The starting design is an 86-residue minibinder that rests its second and third helices against a mostly helical patch of its target, a thioester reductase (TE) domain-containing protein from Bacillaceae.

Target sequence: MNIFLTGATGFLGGRLIQNLAREGHTLFVLARNIKKAEQLLLKTADLKGNIHIIQGDITVPDLGMNKEIQQDLANKIDVFYHMAALVKFDLDLKEELFQINFSGTKYALEAAEKMGVSHFYYVSTAYTLGKDEFAKEELHSLDRSFNNPYEESKCKAEHLCMDYKEFFNVTILRPAIIIGDSKTGEADSKFTLYGLMRSLEVFKRRFQRKGLGDRVFHLLCEEGSTQNLVPVDYVADVLSDVLQKDREDNIYHITNSKPPLSADVFQIMRDKADLDLFKLAPYDYEPNLNEEEQLLNNVVDVYKNYLNRNIVFDDSNTQELLQTLDKKPLQMDEEMIKRIIKGYHDSSSITK

Starting binder: LKEVEALEQQAKDRTNFSSEDDIFDFFESLEAQAIAILEARLEADGGPGNPQALKDYKNAKKAVQTFLFKQEIKKVEQYQEWVANQ

Here is the predicted structure of the unmutated complex.
């Protein structure tokens, strides 16, 4: 069918395009940088799918498309995937987050209506639950406290998508923490876990340059908390698989039903990413931190609410989809986590 | 302080680096300059014997060190992405 996508030049989006092109769909990909999008197209050349690159910008009306393109696409698109977002937790970025994640979604919805889509797929986040410790595959009330402006912007965007149910079917897909490829370990440096790992790597290099590399530094983390990690290939597969189901409004948690403990993930980081100078301490240890440890933990404080909780996500809709398609649920073992962390570490230009 | 803000702006504006060591050298220099400015301000305000001046110094030092470290991480990330795309 004719499918329009935002955010398709990203790491997740590139995999979704590969899946959809193999199924014979015609793809219209919004991109700010045509040359970068062409590099993506060359990687899929053997698939021979019809991939059309449209220059545009989700932060402006009509997605920044010229009027001839707008007219060519009017009432011609069957499905719209909206994946473009800014994933940053910094409080100072609230205005930019809302411009991209909320206003960008508004413009995507308006464009989708003009394109005549029957179905709109919104890629959100599992963390729109705020401070709750259990989440159902249901729309969450905006009358709640969020951990950061990113979560708030995504939750508000979900509500905006649901306002369009009178025009087309709406499906919300909520990945948890996206990490690298489960089979290859191939990684995108922009994934949240790798932001934390990069902070640790830069701190390590700082100390090594000063000749003080034998010290051990405390990283605040509740070792009994869990990390809901989902490989990018699993997420991309679910995103394409929902297209095979009847087009009814639904919400999908793309989450890990048996998430690893933070302590176990961190031990693998120490072993496979050469981060053995770090040691976990619970958050009530904070008054005992030395000056260097205070600097480290101030910088990574934006991750605090992901390092101190154990959240349970109902993923019944996702599991039913997989079962209907005779697909195996996500089974993340220690070897998969090692492969993914090693894949990030090996691709880093810091290299040790 | 306007002098510290100027250093923070330099950290934000610089985007071209020839190596990771170039990044670390740049931020080490900026941090040393920022701390020197704050130490001079502390002395002008009566030195460590003035409790308010000492508190202000410690808070400002923590703020600028945190800012510069976040910028350093960002520049390393950008440099690594650039290398990976070569």
């Amino acid at each position: 069918m004719n499918i329009f996508l935002t955010g398709a030049t990203g790491f997740l989006g590139g995999r979704l395009i590969q899946n959809l092109a193999r199924e014979g769909h015609t793809l219209f990909v919004l991109a700010r940088n045509i040359k970068k999008a062409e590099q993506l197209l060359l990687k899929t050349a053997d698939l021979k799918g019809n991939i059309h690159i449209i220059q545009g910008d989700i932060t402006v009306p009509d997605l920044g498309m010229n009027k001839e393109i707008q007219q060519d696409l009017a009432n011609k698109i069957d499905v719209f995937y909206h994946m473009a977002a800014l994933v940053k937790f910094d409080l100072d970025l609230k205005e930019e987050l809302f411009q991209i994640n909320f206003s960008g979604t508004k413009y995507a919805l308006e464009a989708a209506e003009k394109m005549g889509v029957s179905h709109f797929y919104y890629v959100s986040t599992a963390y729109t639950l705020g401070k709750d410790e259990f989440a159902k595959e249901e729309l969450h009330s905006l009358d709640r406290s969020f951990n950061n402006p990113y979560e708030e912007s995504k939750c508000k965007a979900e509500h905006l998508c649901m306002d369009y149910k009178e025009f087309f079917n709406v499906t919300i897909l909520r990945p948890a923490i996206i990490i690298g490829d489960s089979k290859t370990g191939e990684a995108d440096s922009k994934f949240t876990l790798y932001g934390l790992m990069r902070s640790l790597e830069v701190f390590k290099r700082r100390f090594q340059r000063k000749g003080l590399g034998d010290r051990v530094f405390h990283l605040l983390c509740e070792e009994g908390s869990t990390q809901n990690l989902v490989p990018v290939d699993y997420v991309a597969d679910v995103l394409s698989d929902v297209l095979q189901k009847d087009r009814e409004d639904n919400i999908y948690h793309i989450t890990n039903s048996k998430p690893p403990l933070s302590a176990d993930v961190f031990q693998i980081m120490r072993d496979k990413a050469d981060l053995d100078l770090f040691k976990l301490a619970p958050y009530d240890y904070e008054p005992n931190l030395n000056e260097e440890e205070q600097l480290l933990n101030n910088v990574v404080d934006v991750y605090k609410n992901y390092l101190n909780r154990n959240i349970v996500f109902d993923d019944s809709n996702t599991q039913e989809l997989l079962q209907t398609l005779d697909k195996k649920p996500l089974q993340m073992d220690e070897e998969m986590i090692k492969r993914i962390i090693k894949g990030y570490h090996d691709s880093s230009s810091i290299t040790k | 302080l306007k002098e510290v803000e100027a250093l923070e702006q330099q950290a934000k504006d610089r985007t071209n680096f020839s190596s990771e060591d170039d990044i670390f050298d740049f931020f080490e220099s900026l941090e040393a300059q920022a701390i020197a400015i704050l130490e001079a301000r502390l002395e002008a305000d009566g030195g460590p014997g003035n409790p308010q001046a000492l508190k202000d110094y410690k808070n400002a030092k923590k703020a600028v060190q945190t800012f510069l470290f976040k910028q350093e991480i960002k520049k390393v990330e950008q440099y690594q992405e650039w290398v990976a795309n070569q």

Every structure and outcome here is a computed prediction, with no binding measurement behind it.

Binder helix 2 presents the acidic E20, D21, D25, E28 and E31 to the target's R205, R206 and R209. Helix 3 lays F69, I73 and V76 along a largely nonpolar surface that includes target V202, F203, L295 and V299, while binder E77 and Q80 meet target R198.

Each mutant is built from and compared with the current lead, initially the starting design. Mutations are always in the binder, and any residue numbered above 86 is the target's.

## Mutant 1

Is Q80E predicted to help or hurt binding?

Result: Neither. On helix 3, Q80 hydrogen-bonds to target R198 and S348 and leans against I350. Glutamate replaces these contacts with a salt bridge to R198, apparently an even trade. Q80 stays.

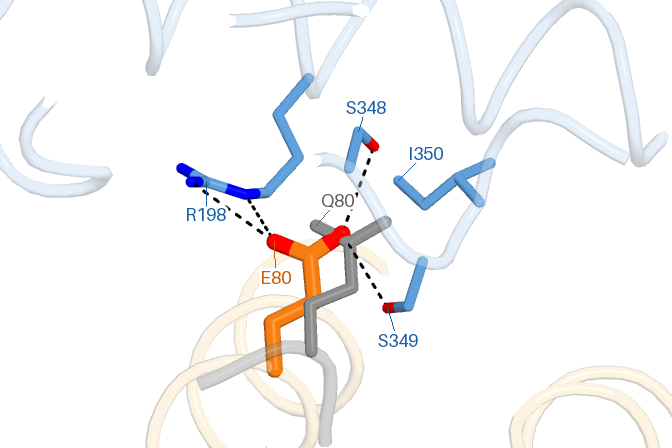
Q80E near target R198, S348, S349 and I350, with the old side chain gray, the new one orange and target residues blue. Throughout, dashed lines are the polar contacts of just the one model drawn; the text follows the consensus of the predictions, so the two can differ.

## Mutant 2

What is the expected binding outcome of K62R?

Result: Probably unchanged binding. K62 on helix 3 only grazes target N298, and arginine only grazes Q294 and N298. Neither long, positive side chain finds a firm partner, and the mutation is dropped.

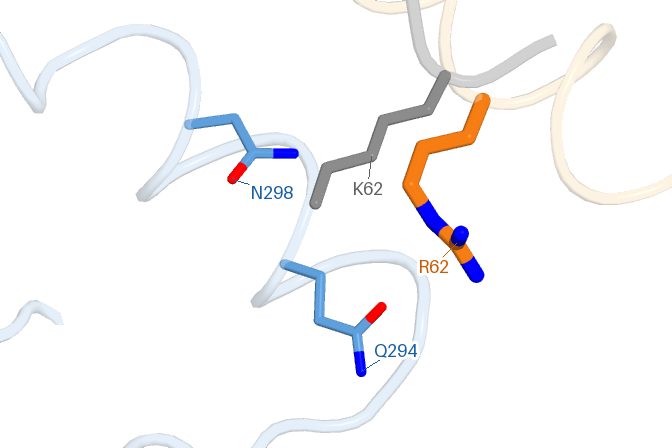
K62R beside target Q294 and N298.

## Mutant 3

Does Q65H+E77Y raise, lower or preserve predicted binding?

Result: Preserves it. Both sites are on helix 3. H65, like glutamine, merely brushes target L295. Y77 keeps glutamate's contact with R198 and adds packing and a hydrogen bond to S189. Elsewhere, binder F24 gains R206, but the D21–R205 salt bridge and I73–R198 contact disappear. Gains and losses may cancel, and neither mutation is kept.

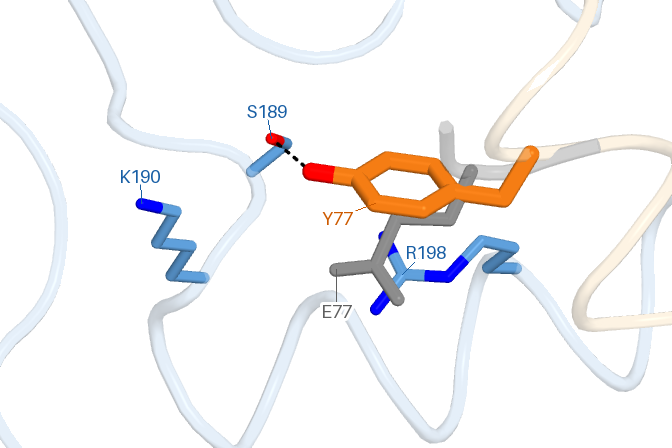
E77Y with target S189, K190 and R198.

## Mutant 4

Does E77S sacrifice predicted binding strength?

Result: No, modelled strength is preserved. The smaller serine still lies against target R198 and hydrogen-bonds to it, although binder I73 loses touch with that arginine. A negative charge at 77 seems dispensable in this design. The current lead stands.

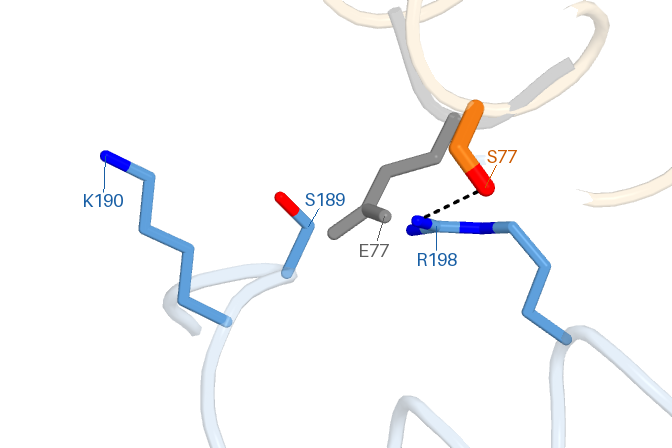
E77S near target S189, K190 and R198.

## Mutant 5

Does F24Y help or hurt modelled binding?

Result: Neither. F24 on helix 2 nestles against target V202, R205 and R209. Tyrosine loses V202 but keeps both arginines, suggesting that either flat ring can lie along their side chains. F24 is retained.

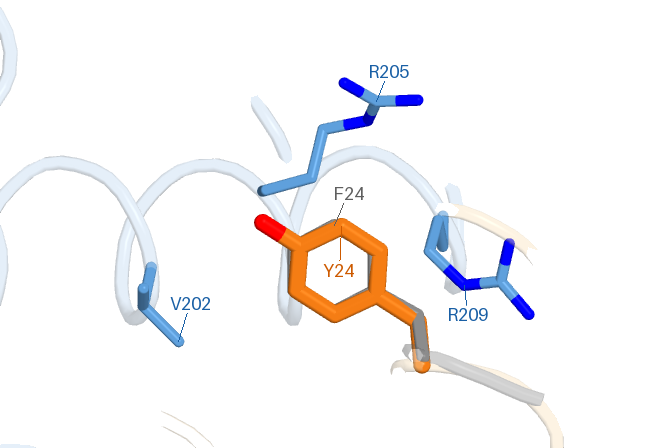
F24Y among target V202, R205 and R209.

## Mutant 6

What binding outcome is expected from F69M?

Result: Probably improved binding. F69 on helix 3 contacts target V202, F203, L295 and V299. Methionine exchanges V202 for R206 and keeps the rest, while binder E28 settles against R209. A flexible chain may fit this surface more easily than a rigid ring. This mutant becomes the current lead.

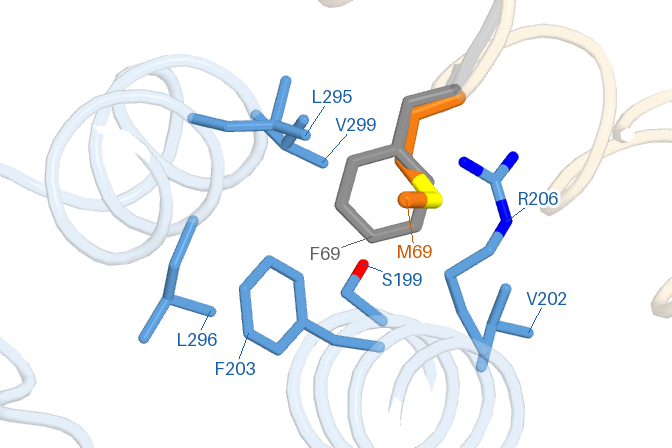
F69M with target S199, V202, F203, R206, L295, L296 and V299.

## Mutant 7

Is E20Y+M69K expected to raise, lower or preserve binding?

Result: Raise it. On helix 2, E20 touches target S349 and I350, hydrogen-bonding to the former and to the latter's backbone. Tyrosine keeps only the packing against I350. K69 retains methionine's contacts with F203 and V299, presumably through its hydrocarbon stem, but loses L295 and puts a positive charge near R206. The K62–Q294 hydrogen bond, E72–R206 salt bridge and Q80–I350 contact also go.

These contacts do not explain the improvement, and this mutant alone cannot assign it to either mutation. Both enter the current lead.

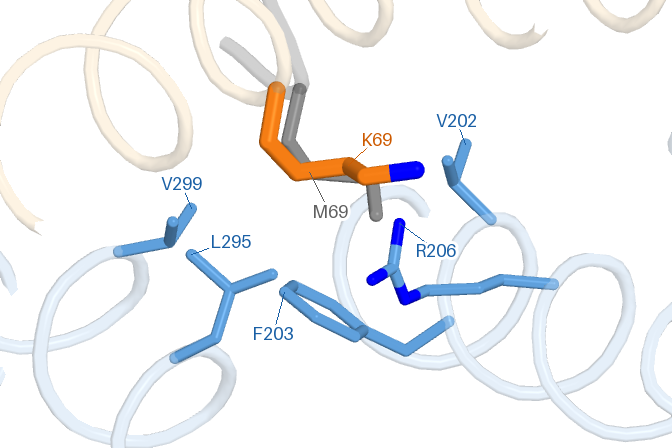
M69K amid target V202, F203, R206, L295 and V299.

## Mutant 8

Does E77P sacrifice binding strength in the model?

Result: Yes, predicted strength falls sharply. In the current lead, E77 forms salt bridges with target K88 and R198. With proline, the binder cannot be placed reliably, so its new contacts are unknown. Since uncharged serine is tolerated in an earlier design, the likelier cause is that proline, lacking a backbone NH, disrupts helix 3. E77 stays.

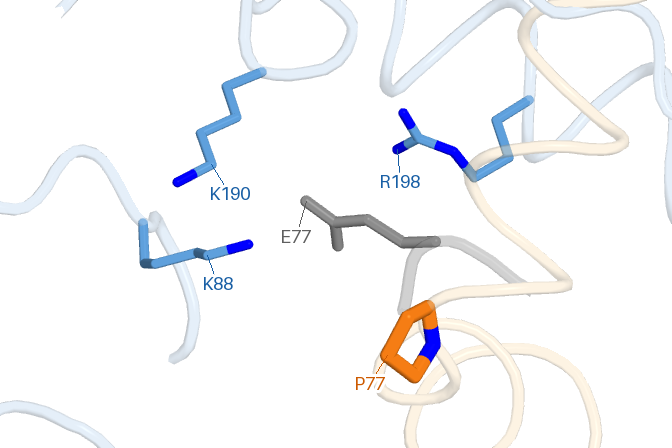
E77P laid onto the earlier design's pose, with target K88, K190 and R198.

## Mutant 9

Is Y20E+K62L predicted to help or hurt binding?

Result: Neither. Position 20 trades packing against target I350 for a salt bridge to R205. L62 meets L295, where lysine only skimmed N298. Binder T66 gains a hydrogen bond to N298, and E28 pairs with R206. The mutations could each be neutral or could offset one another, and the pair is set aside.

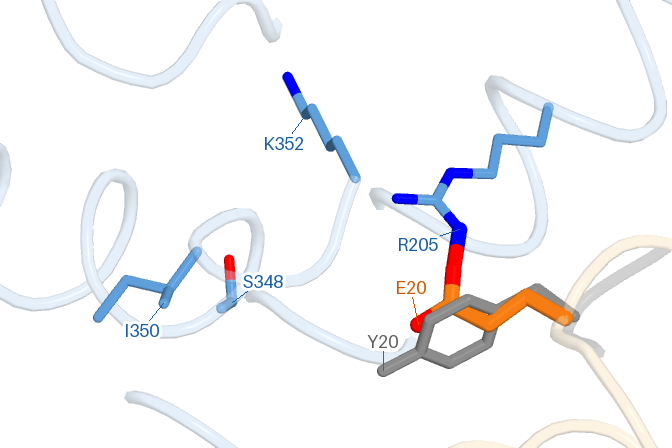
Y20E near target R205, S348, I350 and K352.

## Mutant 10

What is the expected binding outcome of Y20L?

Result: Probably greatly diminished binding. Y20 rests against target I350, whereas the leucine mutant has no dependable placement from which to read contacts. Nonpolar character alone appears insufficient here, though the size of the loss is unexplained. Y20 remains.

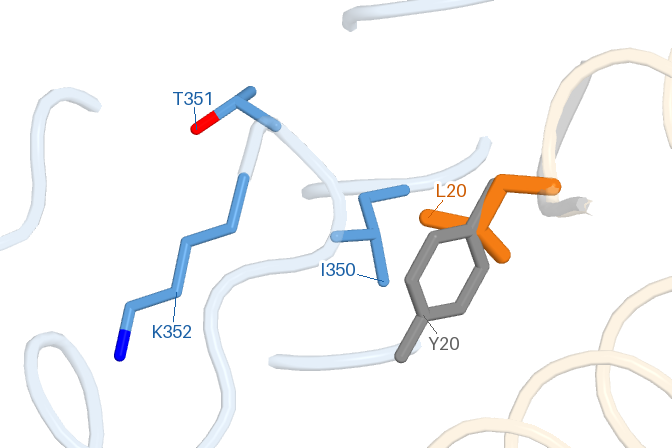
Y20L superimposed on the earlier design's pose, with target I350, T351 and K352.

## Mutant 11

Does Y20W raise, lower or preserve computed binding?

Result: Preserves it. The larger ring leaves target I350 for E201, V202 and R205. Binder F24 and E28 gain contacts with R206, while the D21–R205 and E77–K88 salt bridges break. Another aromatic residue seems to find a different but comparable seat, and the current lead keeps tyrosine.

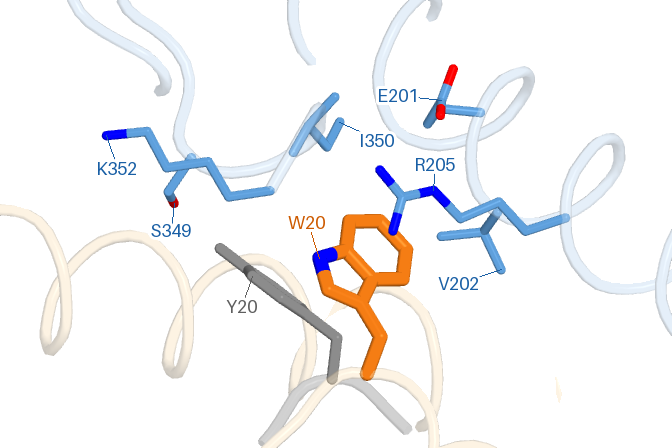
Y20W with target E201, V202, R205, S349, I350 and K352.

## Mutant 12

Does E31G+E77D sacrifice predicted binding strength?

Result: Yes, modelled strength drops. Glycine removes E31's salt bridge to target R206 and may loosen helix 2. The shorter D77 holds R198 but loses K88. Binder I73 and V76 also part from R198, and new bridges from E28 and E72 to R206 apparently fail to compensate. Either mutation could be responsible, and both are discarded.

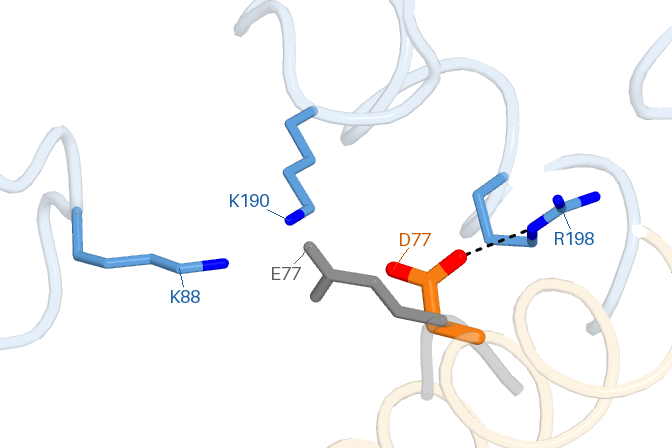
E77D beside target K88, K190 and R198.

## Mutant 13

Does K62L alone help or hurt predicted binding?

Result: Helps. Lysine's glancing contact with target N298 gives way to leucine packed against L295, and binder T66 gains a hydrogen bond to N298. A nonpolar neighbor plausibly suits L295 better than lysine or arginine does. K62L joins the current lead. Since mutant 9 differs from this one only by Y20E, that mutation appears to cancel the benefit there.

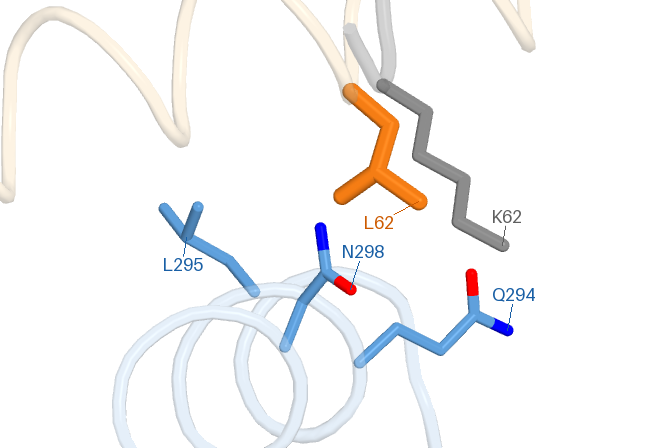
K62L near target Q294, L295 and N298.

## Mutant 14

What binding outcome is expected from V76Q?

Result: Probably much weaker binding. V76 on helix 3 is tucked against target R198, V202 and I350. The mutant adopts a different pose, with Q76 hydrogen-bonded to the target's T59. The original niche likely cannot accommodate a longer, polar side chain. V76 is kept.

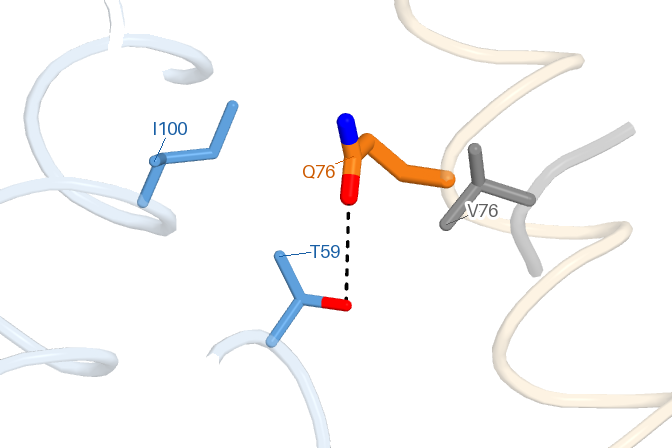
V76Q with target T59 and I100, the old binder laid onto the new pose.

## Mutant 15

Is E8K+K69V expected to raise, lower or preserve binding?

Result: Preserve it. Position 8 on helix 1 makes no lasting target contact with either residue. V69 keeps target F203 and V299, adds L295, and replaces lysine's like-charge approach to R206 with packing. Binder F24 gains V202 and R206, and E72 bridges to R206. The extra contacts bring no clear predicted gain, so neither mutation is adopted.

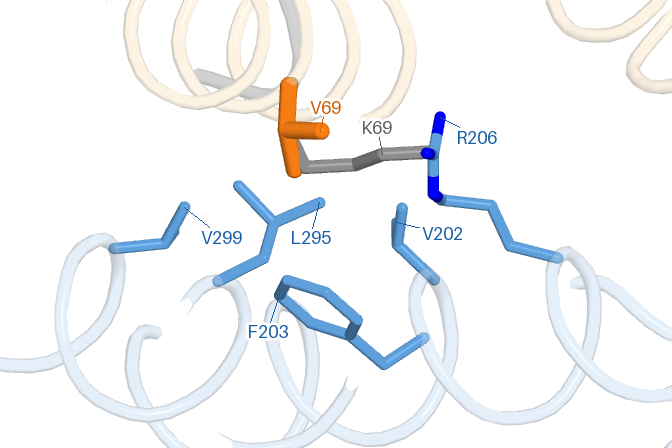
K69V among target V202, F203, R206, L295 and V299.

## Mutant 16

Does D25E sacrifice modelled binding strength?

Result: No, predicted strength holds. D25 on helix 2 forms a salt bridge with target R209, which the longer glutamate scarcely contacts. Binder D21 and F24 lose R209 too. The remaining bridge from E28 may be enough to hold that arginine. D25 stays.

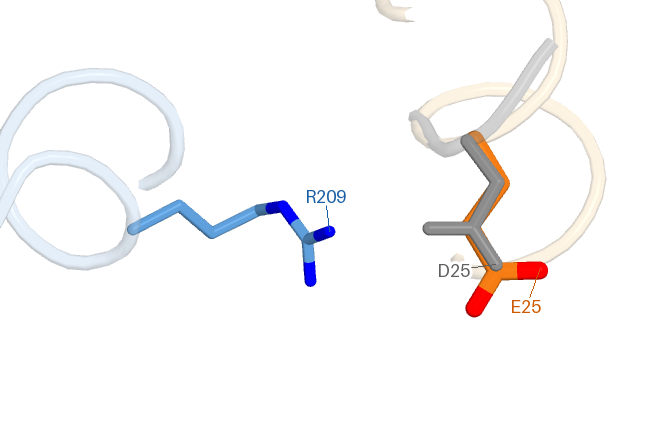
D25E next to target R209.

## Mutant 17

Is E28D predicted to help or hurt binding?

Result: It hurts, by a wide margin. Both acids on helix 2 bridge to target R209, but with aspartate the binder shifts. It gains Y20–R205, F24–V202 and E31–K210 contacts while losing F24–I350, L62–L295 and the K61–E291 salt bridge. Reaching R209 with a shorter side chain may pull the rest of the interface out of register. E28 is retained.

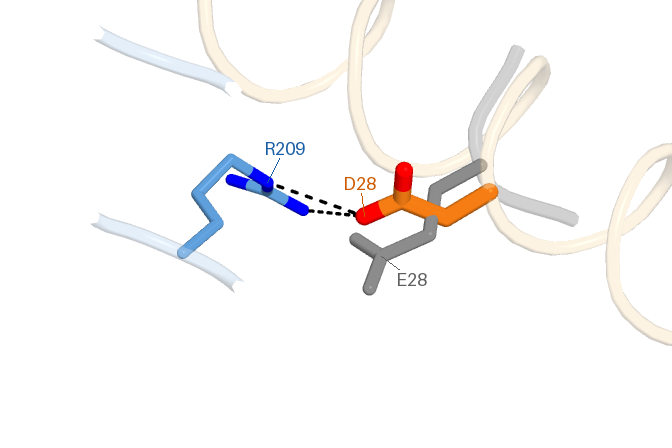
E28D next to target R209.

## What the target wants

The best design overall carries E20Y+K62L+F69K and is predicted to bind far better than the start.

Final binder: LKEVEALEQQAKDRTNFSSYDDIFDFFESLEAQAIAILEARLEADGGPGNPQALKDYKNAKLAVQTFLKKQEIKKVEQYQEWVANQ

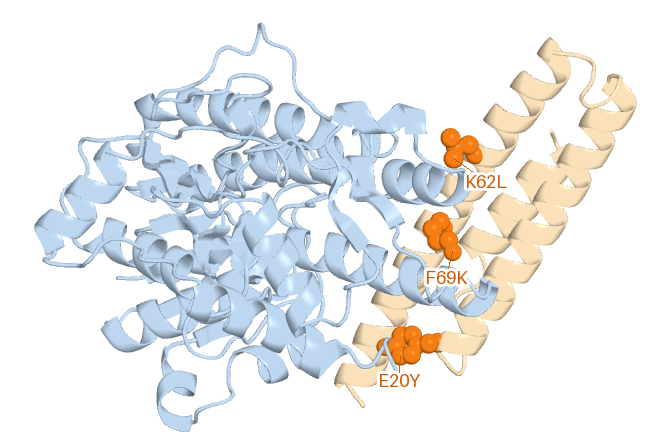
The final complex, with the target pale blue, the binder pale orange and the side chains of E20Y+K62L+F69K as orange spheres.

On binder helix 2, the predictions favor an acidic face, with D21, D25, E28 and E31 opposite target R205, R206 and R209. Side-chain length matters greatly at 28, where glutamate is preferred, and little at 25. Position 24 accepts phenylalanine or tyrosine, and position 20 does best with tyrosine or tryptophan.

On helix 3, they favor leucine at 62 against target L295 and compact, nonpolar valine at 76, which joins I73 against R198 and V202. Position 69 seems to need hydrocarbon against F203 and V299: methionine outperforms phenylalanine, and lysine and valine serve about equally in a later design. Positions 77 and 80 tolerate several polar side chains that reach R198, while binder K61 and E81 add salt bridges to target E291 and K190.

The predictions argue against proline at 77, glutamine at 76, leucine at 20, aspartate at 28 and, less strongly, E31G+E77D. They favor side chains that keep the helices intact and the binder seated, since added contacts alone often bring no gain.